This site asks a binder to cover a greasy patch without upsetting the charged and polar groups around it. The target is a plasmid stabilization protein from Planctomycetota, possibly just one domain of it, and the site combines an aromatic and aliphatic helical surface with acidic side chains and a neighbouring strand. The binder is a nanobody, numbered sequentially along its chain rather than by an antibody scheme. All structures and binding effects here come from computation, not experiment.

Target sequence: MTYTVVWKPAAEDELARMWTDAADRAAVTAAANDIDRLLGSSPHDQGESRSGAVRVMFLHPLGVFFHTEDEDRIVSVLRVWRVT

Starting nanobody: QVQLVESGGGVVQTGDSLMLSCTVSGHTSSVEVLGWFRQTPRKQREFVAAIHWSGGYTIYGNSVKGRFTVSRDNAKNMVYLRMNSLKPEDTAVYFCAVRVEDSSFLRLEEFYDYWGQGTQVTVSS

Predicted complex (target, then binder):
């Protein structure tokens, strides 16, 4: 009973740029992988409502906006940024 | 263990189309994402395209967006790269690669776990 997590193009661009430029690559990697796993298993337990169906969650050093489609079992990660 | 074999490379002229195939074998149930990269002698591997094994969601590199299409046939354990409007700049060795655990960092070669041997594409002017 898992969701497919899809990081949308903008989020993938942000991840690639962020990781390439990071001094703390291991922390960025670990956070993104943990977000992916949490959203794949229990997206409704994560984050807080932001606007409409979009939710926000934080896992240091990252924040993401995501949206869950329960009918298709898909979680879309729309944006990712570094939280300072 | 996952094994990957590319095929379909060759020599074509500017403006031509070509379709590459990647055959995935071994522990295929673990595959999350298949990506295509390309390598010229003077540069690092460049991200071309990726497709999620489940759901078929795609992402493209900026230099190929609108010209290339990635697709999959999960029943045959195959992924395809259709390349239209080819240019001399597309000349490279094309590799397929898979990510088996996670579905993020798709643009970065460092995150792909298994790689094919590559197939040469040469686009003549």
């Amino acid at each position: 009973m898992t969701y497919t997590v899809v990081w949308k193009p903008a989020a993938e661009d942000e991840l690639a740029r962020m990781w390439t430029d990071a001094a703390d690559r291991a922390a960025v990697t670990a956070a993104a992988n943990d977000i992916d796993r949490l959203l794949g298993s229990s997206p409704h337990d994560q984050g807080e409502s932001r606007s409409g169906a979009v939710r926000v969650m934080f896992l240091h050093p990252l924040g993401v906006f995501f949206h869950t489609e329960d009918e298709d079992r898909i979680v879309s990660v729309l944006r990712v940024w570094r939280v300072t | 263990q996952v094994q990957l074999v590319e095929s379909g490379g060759g020599v074509v002229q500017t403006g031509d189309s070509l379709m590459l195939s990647c055959t995935v074998s071994g522990h295929t149930s673990s595959v999350e994402v298949l990506g295509w990269f390309r390598q010229t002698p003077r540069k690092q591997r460049e991200f071309v395209a990726a497709i999620h094994w489940s759901g078929g969601y795609t992402i493209y590199g900026n230099s190929v967006k609108g010209r290339f299409t990635v697709s999959r046939d999960n029943a045959k354990n195959m992924v395809y790269l259709r390349m239209n409007s080819l240019k001399p700049e597309d000349t490279a060795v094309y590799f397929c690669a898979v990510r088996v655990e996670d579905s993020s960092f798709l643009r970065l070669e460092e995150f792909y776990d298994y790689w094919g041997q590559g197939t040469q594409v040469t686009v003549s002017s």

The nanobody's CDR3 lies mainly across the target's helices, while CDR2 sits by the strand. Each mutant is built on the incumbent, the best design so far, and compared with it.

## Mutant 1: D102Q

In CDR3, D102 forms a salt bridge with target R37 but also sits near the like charge of target D36. With glutamine here, the nanobody is predicted to bind much worse. No reliable bound structure emerges. The mutation both removes the charge and lengthens the side chain, and the extra length may be hard to accommodate.

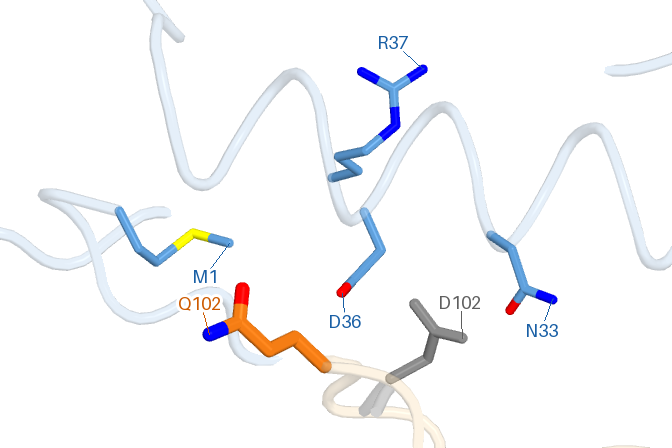
D102Q beside target N33, D36 and R37, with the old side chain in gray, the new one in orange and target residues in blue. Only one of the repeated predictions is pictured each time, with dashes for its possible hydrogen bonds; some don't hold up in repeat predictions, and the text doesn't count them.

## Mutant 2: E110W

E110, also in CDR3, rests against target W19. Predicted affinity falls sharply with tryptophan, and the complex cannot be modelled with confidence. Pairing aromatic rings sounds attractive, but the indole may be too bulky for this spot.

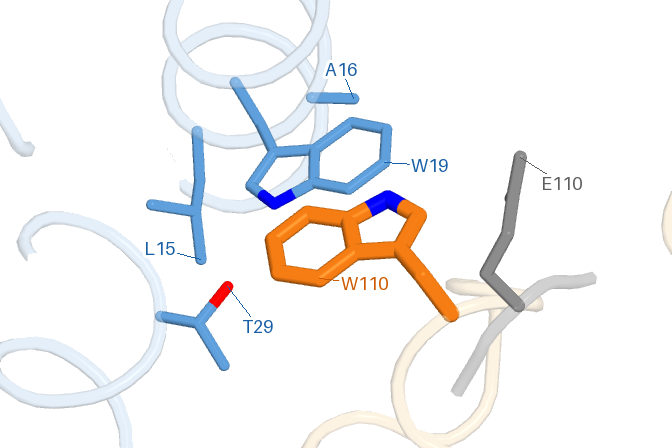
E110W with target L15, A16, W19 and T29.

## Mutant 3: D102E

Glutamate keeps the charge with which D102 pairs with target R37, close to target D36, and adds a methylene. The predicted effect is strongly negative, leaving no dependable binding geometry. Glutamine and glutamate share the longer chain, which suggests that length is the problem.

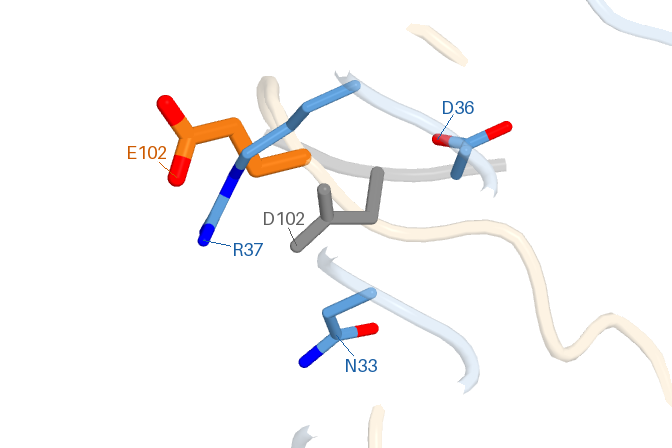
D102E laid onto the earlier design's pose, near target N33, D36 and R37.

## Mutant 4: Y57F

Y57 in CDR2 lies against target V6 and I74, and phenylalanine removes only its hydroxyl. This is predicted to impair binding severely, and the nanobody's placement becomes uncertain. Those nonpolar contacts do not explain why the hydroxyl should matter.

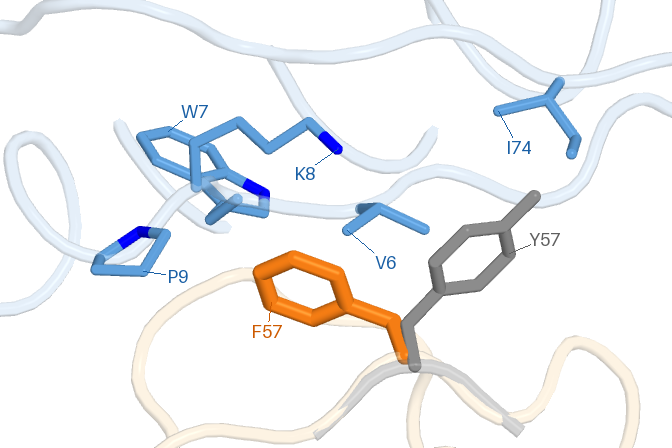
Y57F superimposed on the earlier design's pose, with target V6, W7, K8, P9 and I74.

## Mutant 5: S104V

S104 in CDR3 touches target W7. The valine mutant is predicted to bind far worse and yields no trustworthy complex. Valine offers more nonpolar surface but gives up the hydroxyl, so a polar group may be needed here despite the aromatic neighbour.

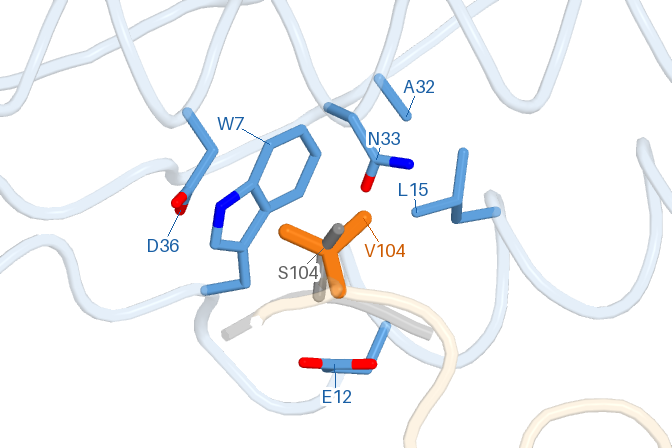
S104V among target W7, E12, L15, A32, N33 and D36.

## Mutant 6: S54H

S54 in CDR2 only grazes target T4. With histidine in its place, predicted affinity drops steeply and no clear binding mode remains. A light contact need not mean spare room, and the ring may crowd the target's strand.

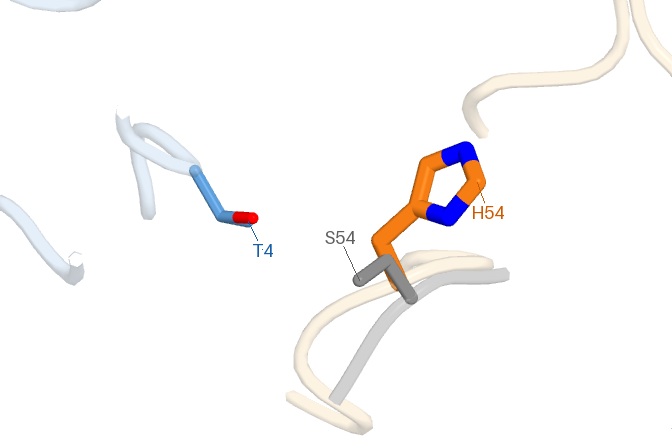
S54H placed on the earlier design's pose, next to target T4.

## Mutant 7: D102N

Asparagine has nearly the shape of D102, without the charge that attracts target R37 and repels target D36. The mutation is predicted to improve binding, and this mutant becomes the incumbent.

The salt bridge is gone, but N102 hydrogen bonds to target D36 and to the backbone of target N33, and also nestles against N33. The likely gain is that an amide can donate a hydrogen bond to the carboxylate that aspartate repels. Taken with the glutamine and glutamate mutants, this suggests that the side chain should be both short and neutral.

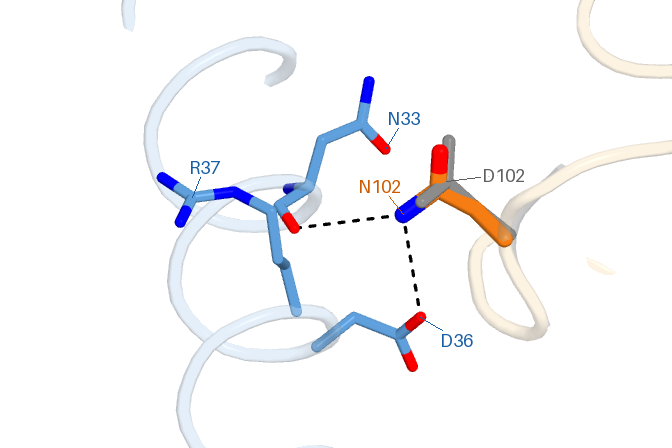
D102N with target N33, D36 and R37.

## Mutant 8: L106K

L106 in CDR3 leans on target E12 and hydrogen bonds to it through its backbone. For lysine, the predicted effect is large and negative, with no credible docked structure. A positive charge beside a glutamate looks sensible, but leucine's branched shape may be what holds this part of the loop in position.

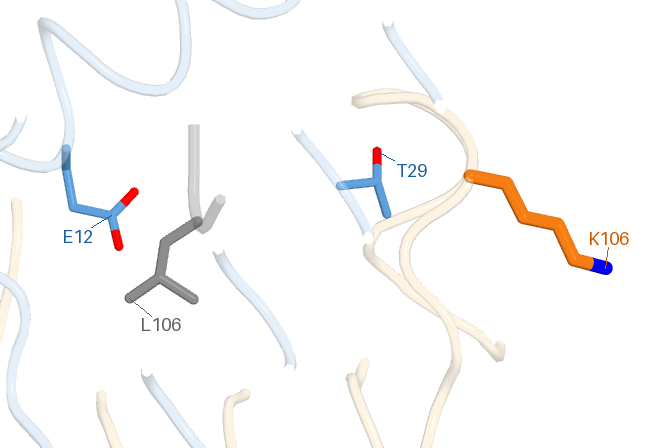
L106K overlaid on the earlier design's pose, with target E12 and T29.

## Mutant 9: F111W

F111 in CDR3 sits against target W19 and T29. Enlarging it to tryptophan is predicted to impair binding greatly, and the model no longer settles on a complex. The space probably suits a phenyl ring better than the wider indole.

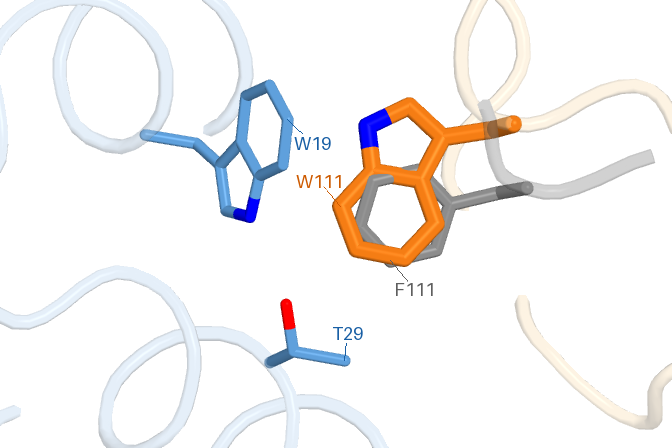
F111W beside target W19 and T29.

## Mutant 10: R99L

In the incumbent, R99 of CDR3 hydrogen bonds to target N33. Predicted affinity falls a long way with leucine. L99 makes no consistent contact with the target. Binder N102 gains a hydrogen bond to N33, but binder I59 loses its packing with target E12, as does binder R107 with target D13. Leucine lacks arginine's reach and donor groups, and the interface seems to shift without them.

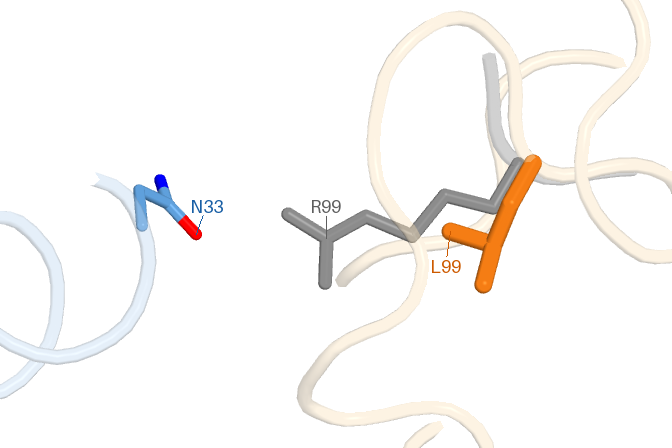
R99L near target N33.

## Mutant 11: H52K

H52 in CDR2 rests on target V6. Changed to lysine, it gives a design predicted to bind much worse. K52 merely brushes target V5 and D36. Binder Y57 comes away from target I74, N102 stops packing with target N33, and S103 loses its hydrogen bond to the target V5 backbone. A flexible, charged chain is probably a poor substitute for the compact ring.

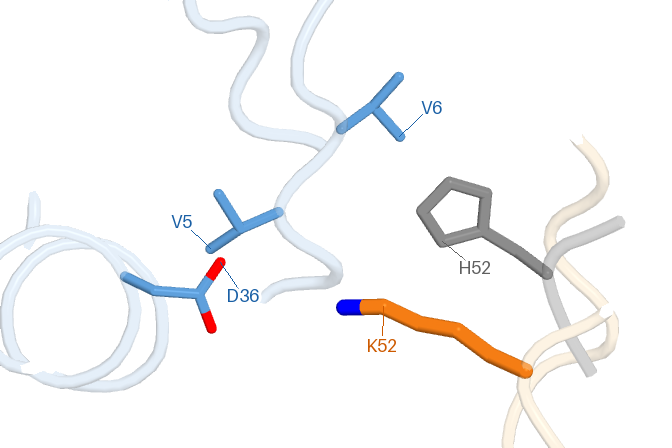
H52K with target V5, V6 and D36.

## Mutant 12: L108F

L108 in CDR3 covers target A16 and W19. Phenylalanine here has a strongly negative predicted effect. F108 touches the same residues, while neighbouring binder R107 loses its packing against target D13. The ring may nudge the loop, though so small a change in contacts does not explain so large a loss.

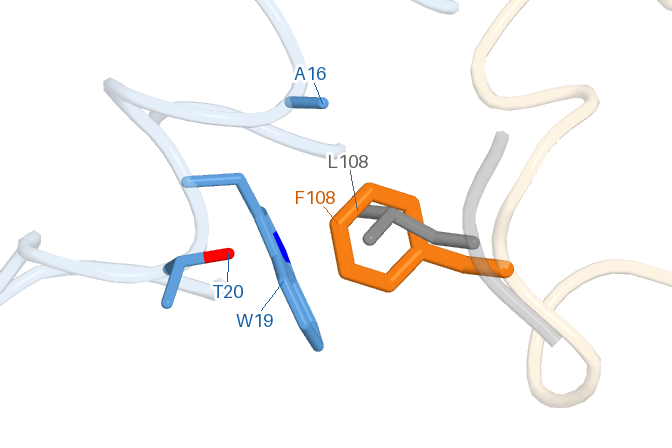
L108F alongside target A16, W19 and T20.

## Mutant 13: S103E

S103 in CDR3 hydrogen bonds to the backbone of target V5, and to target D36 through both side chain and backbone. Glutamate is predicted to impair binding badly, leaving no reliable complex to inspect. It replaces a small donor with a longer acid next to D36, so repulsion and crowding are both plausible causes.

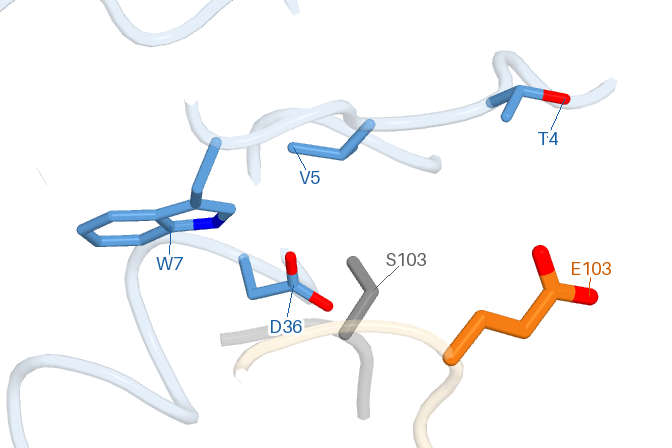
S103E among target T4, V5, W7 and D36.

## Mutant 14: R107N

R107 in CDR3 lies along target D13 and A16 and forms a salt bridge with D13. With asparagine, predicted affinity falls substantially. N107 still hydrogen bonds to D13, but the salt bridge and packing disappear, and binder F105 loses touch with target V28. A short neutral donor apparently cannot replace arginine's charge and length.

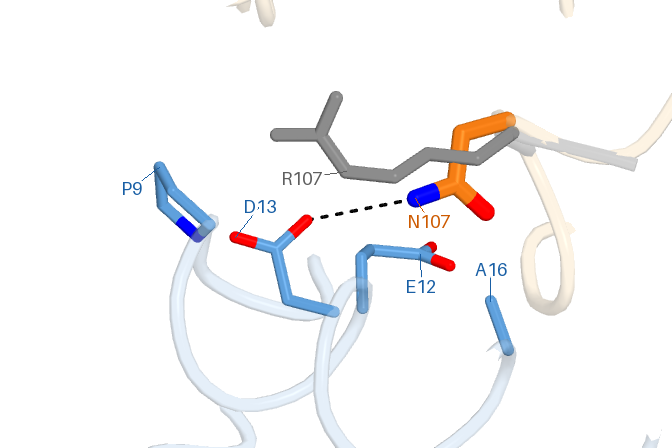
R107N with target P9, E12, D13 and A16.

## Mutant 15: F105L

F105 in CDR3 fills a largely hydrophobic pocket lined by target L15, W19, V28, T29 and A32, while its backbone hydrogen bonds to target E12. The leucine mutant is predicted to bind far worse, and its position on the target is uncertain. Leucine is greasy too, but probably fails to fill the space as the flat ring does.

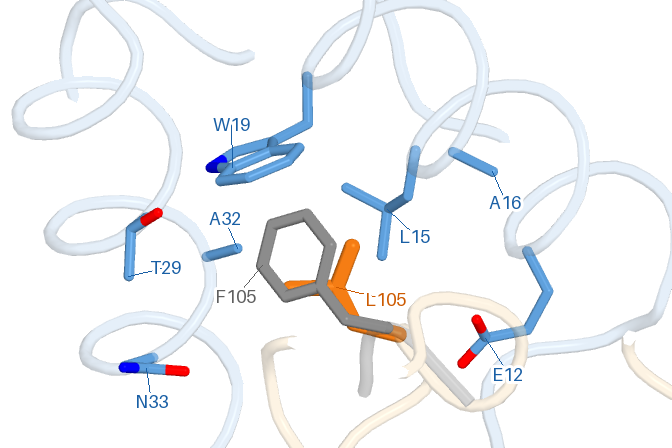
L105 of the F105L mutant laid onto the earlier design's pose, amid target E12, L15, A16, W19, T29, A32 and N33.

## Mutant 16: F105Y

Tyrosine keeps the ring that F105 sets among target L15, W19, V28, T29 and A32, and adds a hydroxyl. The predicted effect is severely negative, with no convincing bound arrangement. The pocket may have neither room nor a partner for that hydroxyl. Together with leucine, this points to a close match for phenylalanine.

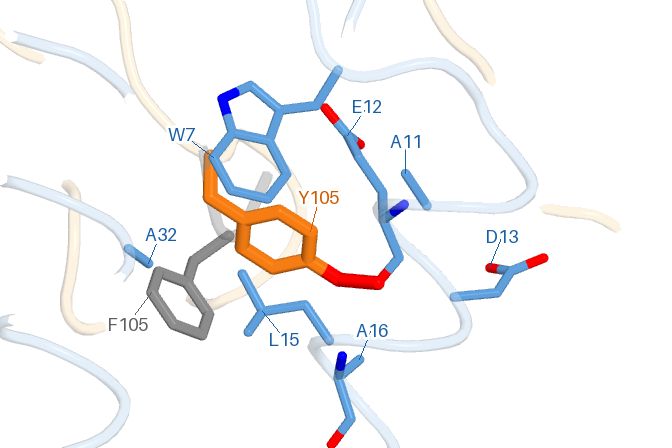
F105Y with target W7, A11, E12, D13, L15, A16 and A32.

## Mutant 17: S104T

Threonine adds a methyl group to S104, which touches target W7. Predicted affinity rises, so this mutant, carrying both D102N and S104T, takes over as the incumbent.

T104 keeps the W7 contact, extends its packing to target L15, A32 and D36, and hydrogen bonds to target N33. The methyl probably fills a gap while the hydroxyl satisfies a polar neighbour. Valine has a similar shape but no hydroxyl, which supports this reading, although it was tried before D102N was in place.

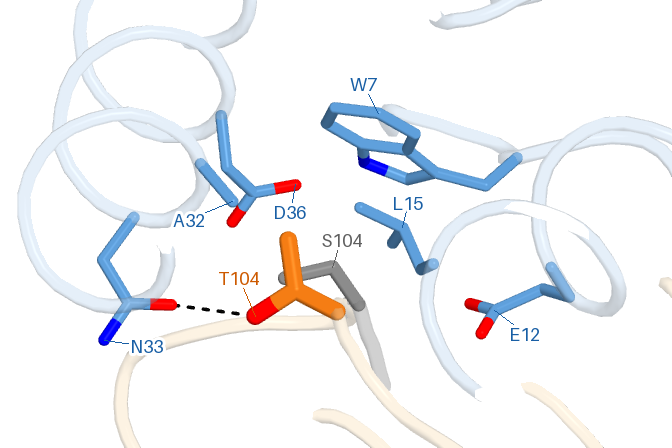
S104T surrounded by target W7, E12, L15, A32, N33 and D36.

## Mutant 18: R107V

Valine replaces the arginine that pairs with target D13 and lies against target A16. The design is predicted to bind much worse. V107 only skims A16, and hydrogen bonds vanish elsewhere: binder S54 to target T4, binder R99 to target N33, and binder N102 to the N33 backbone. As with asparagine, losing the long cationic side chain seems to loosen more than its own contacts.

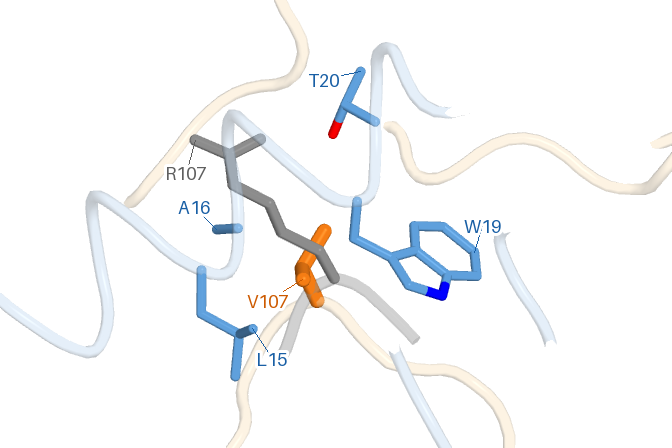
R107V with the old binder laid onto the new pose, near target L15, A16, W19 and T20.

## Mutant 19: H52F

Phenylalanine keeps a ring where H52 meets target V6, but a larger, nonpolar one. It is predicted to impair binding heavily. F52 contacts target T4 as well as V6, and binder R107 gains packing with target E12. However, binder S54 loses its hydrogen bond to T4, R99 its bond to target N33, and N102 its bond to the N33 backbone. Given the lysine result too, histidine's particular size and polarity may be needed to seat the nanobody.

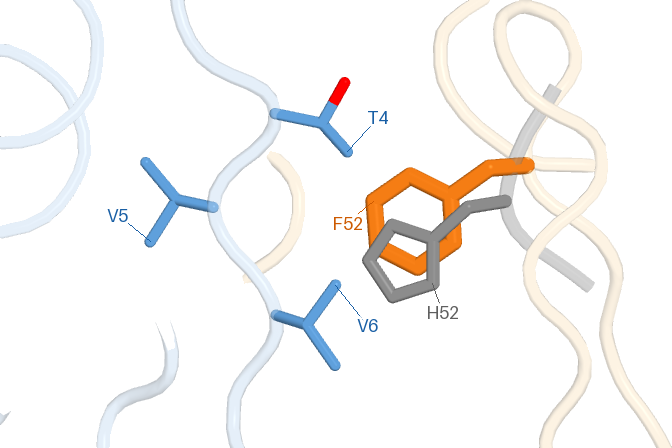
H52F beside target T4, V5 and V6.

## What this target wants

The best design is mutant 17, with D102N and S104T. It is predicted to bind far better than the starting nanobody, and its interface is modelled with confidence.

Final nanobody: QVQLVESGGGVVQTGDSLMLSCTVSGHTSSVEVLGWFRQTPRKQREFVAAIHWSGGYTIYGNSVKGRFTVSRDNAKNMVYLRMNSLKPEDTAVYFCAVRVENSTFLRLEEFYDYWGQGTQVTVSS

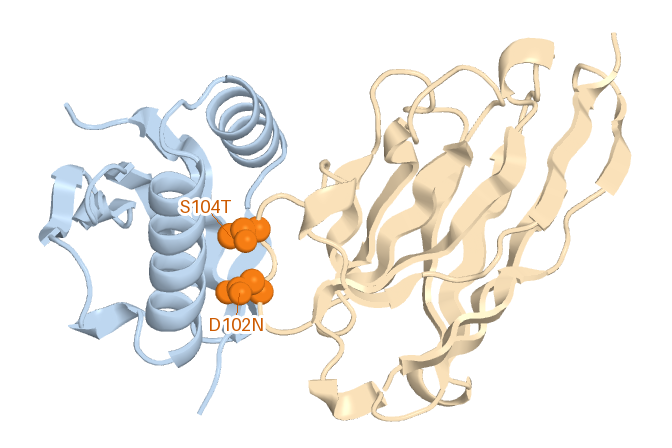
The whole final complex, with the target in pale blue, the binder in pale orange and the side chains that differ from the start as orange spheres.

The predictions favor a closely fitted hydrophobic centre in CDR3: phenylalanine at 105 in the pocket by target L15 and W19, leucine at 106 and 108, and phenylalanine at 111. Around target N33 and D36 they favor small, neutral hydrogen bonders, namely asparagine at 102, serine at 103 and threonine at 104, whose methyl adds packing. Arginine is preferred at 99 to reach target N33 and at 107 to pair with target D13, and glutamate is preferred to tryptophan at 110. In CDR2, the predictions favor keeping H52, S54 and Y57 by the target's strand. Binder I59 also contacts target P9 and E12 but is untested.

They disfavor acids beside target D36, longer side chains at 102, bigger rings around target W19, and removing the hydroxyl at 57 or 104. Both predicted gains come from tiny changes that keep the side chain close to its original shape while giving nearby target groups a better chemical match.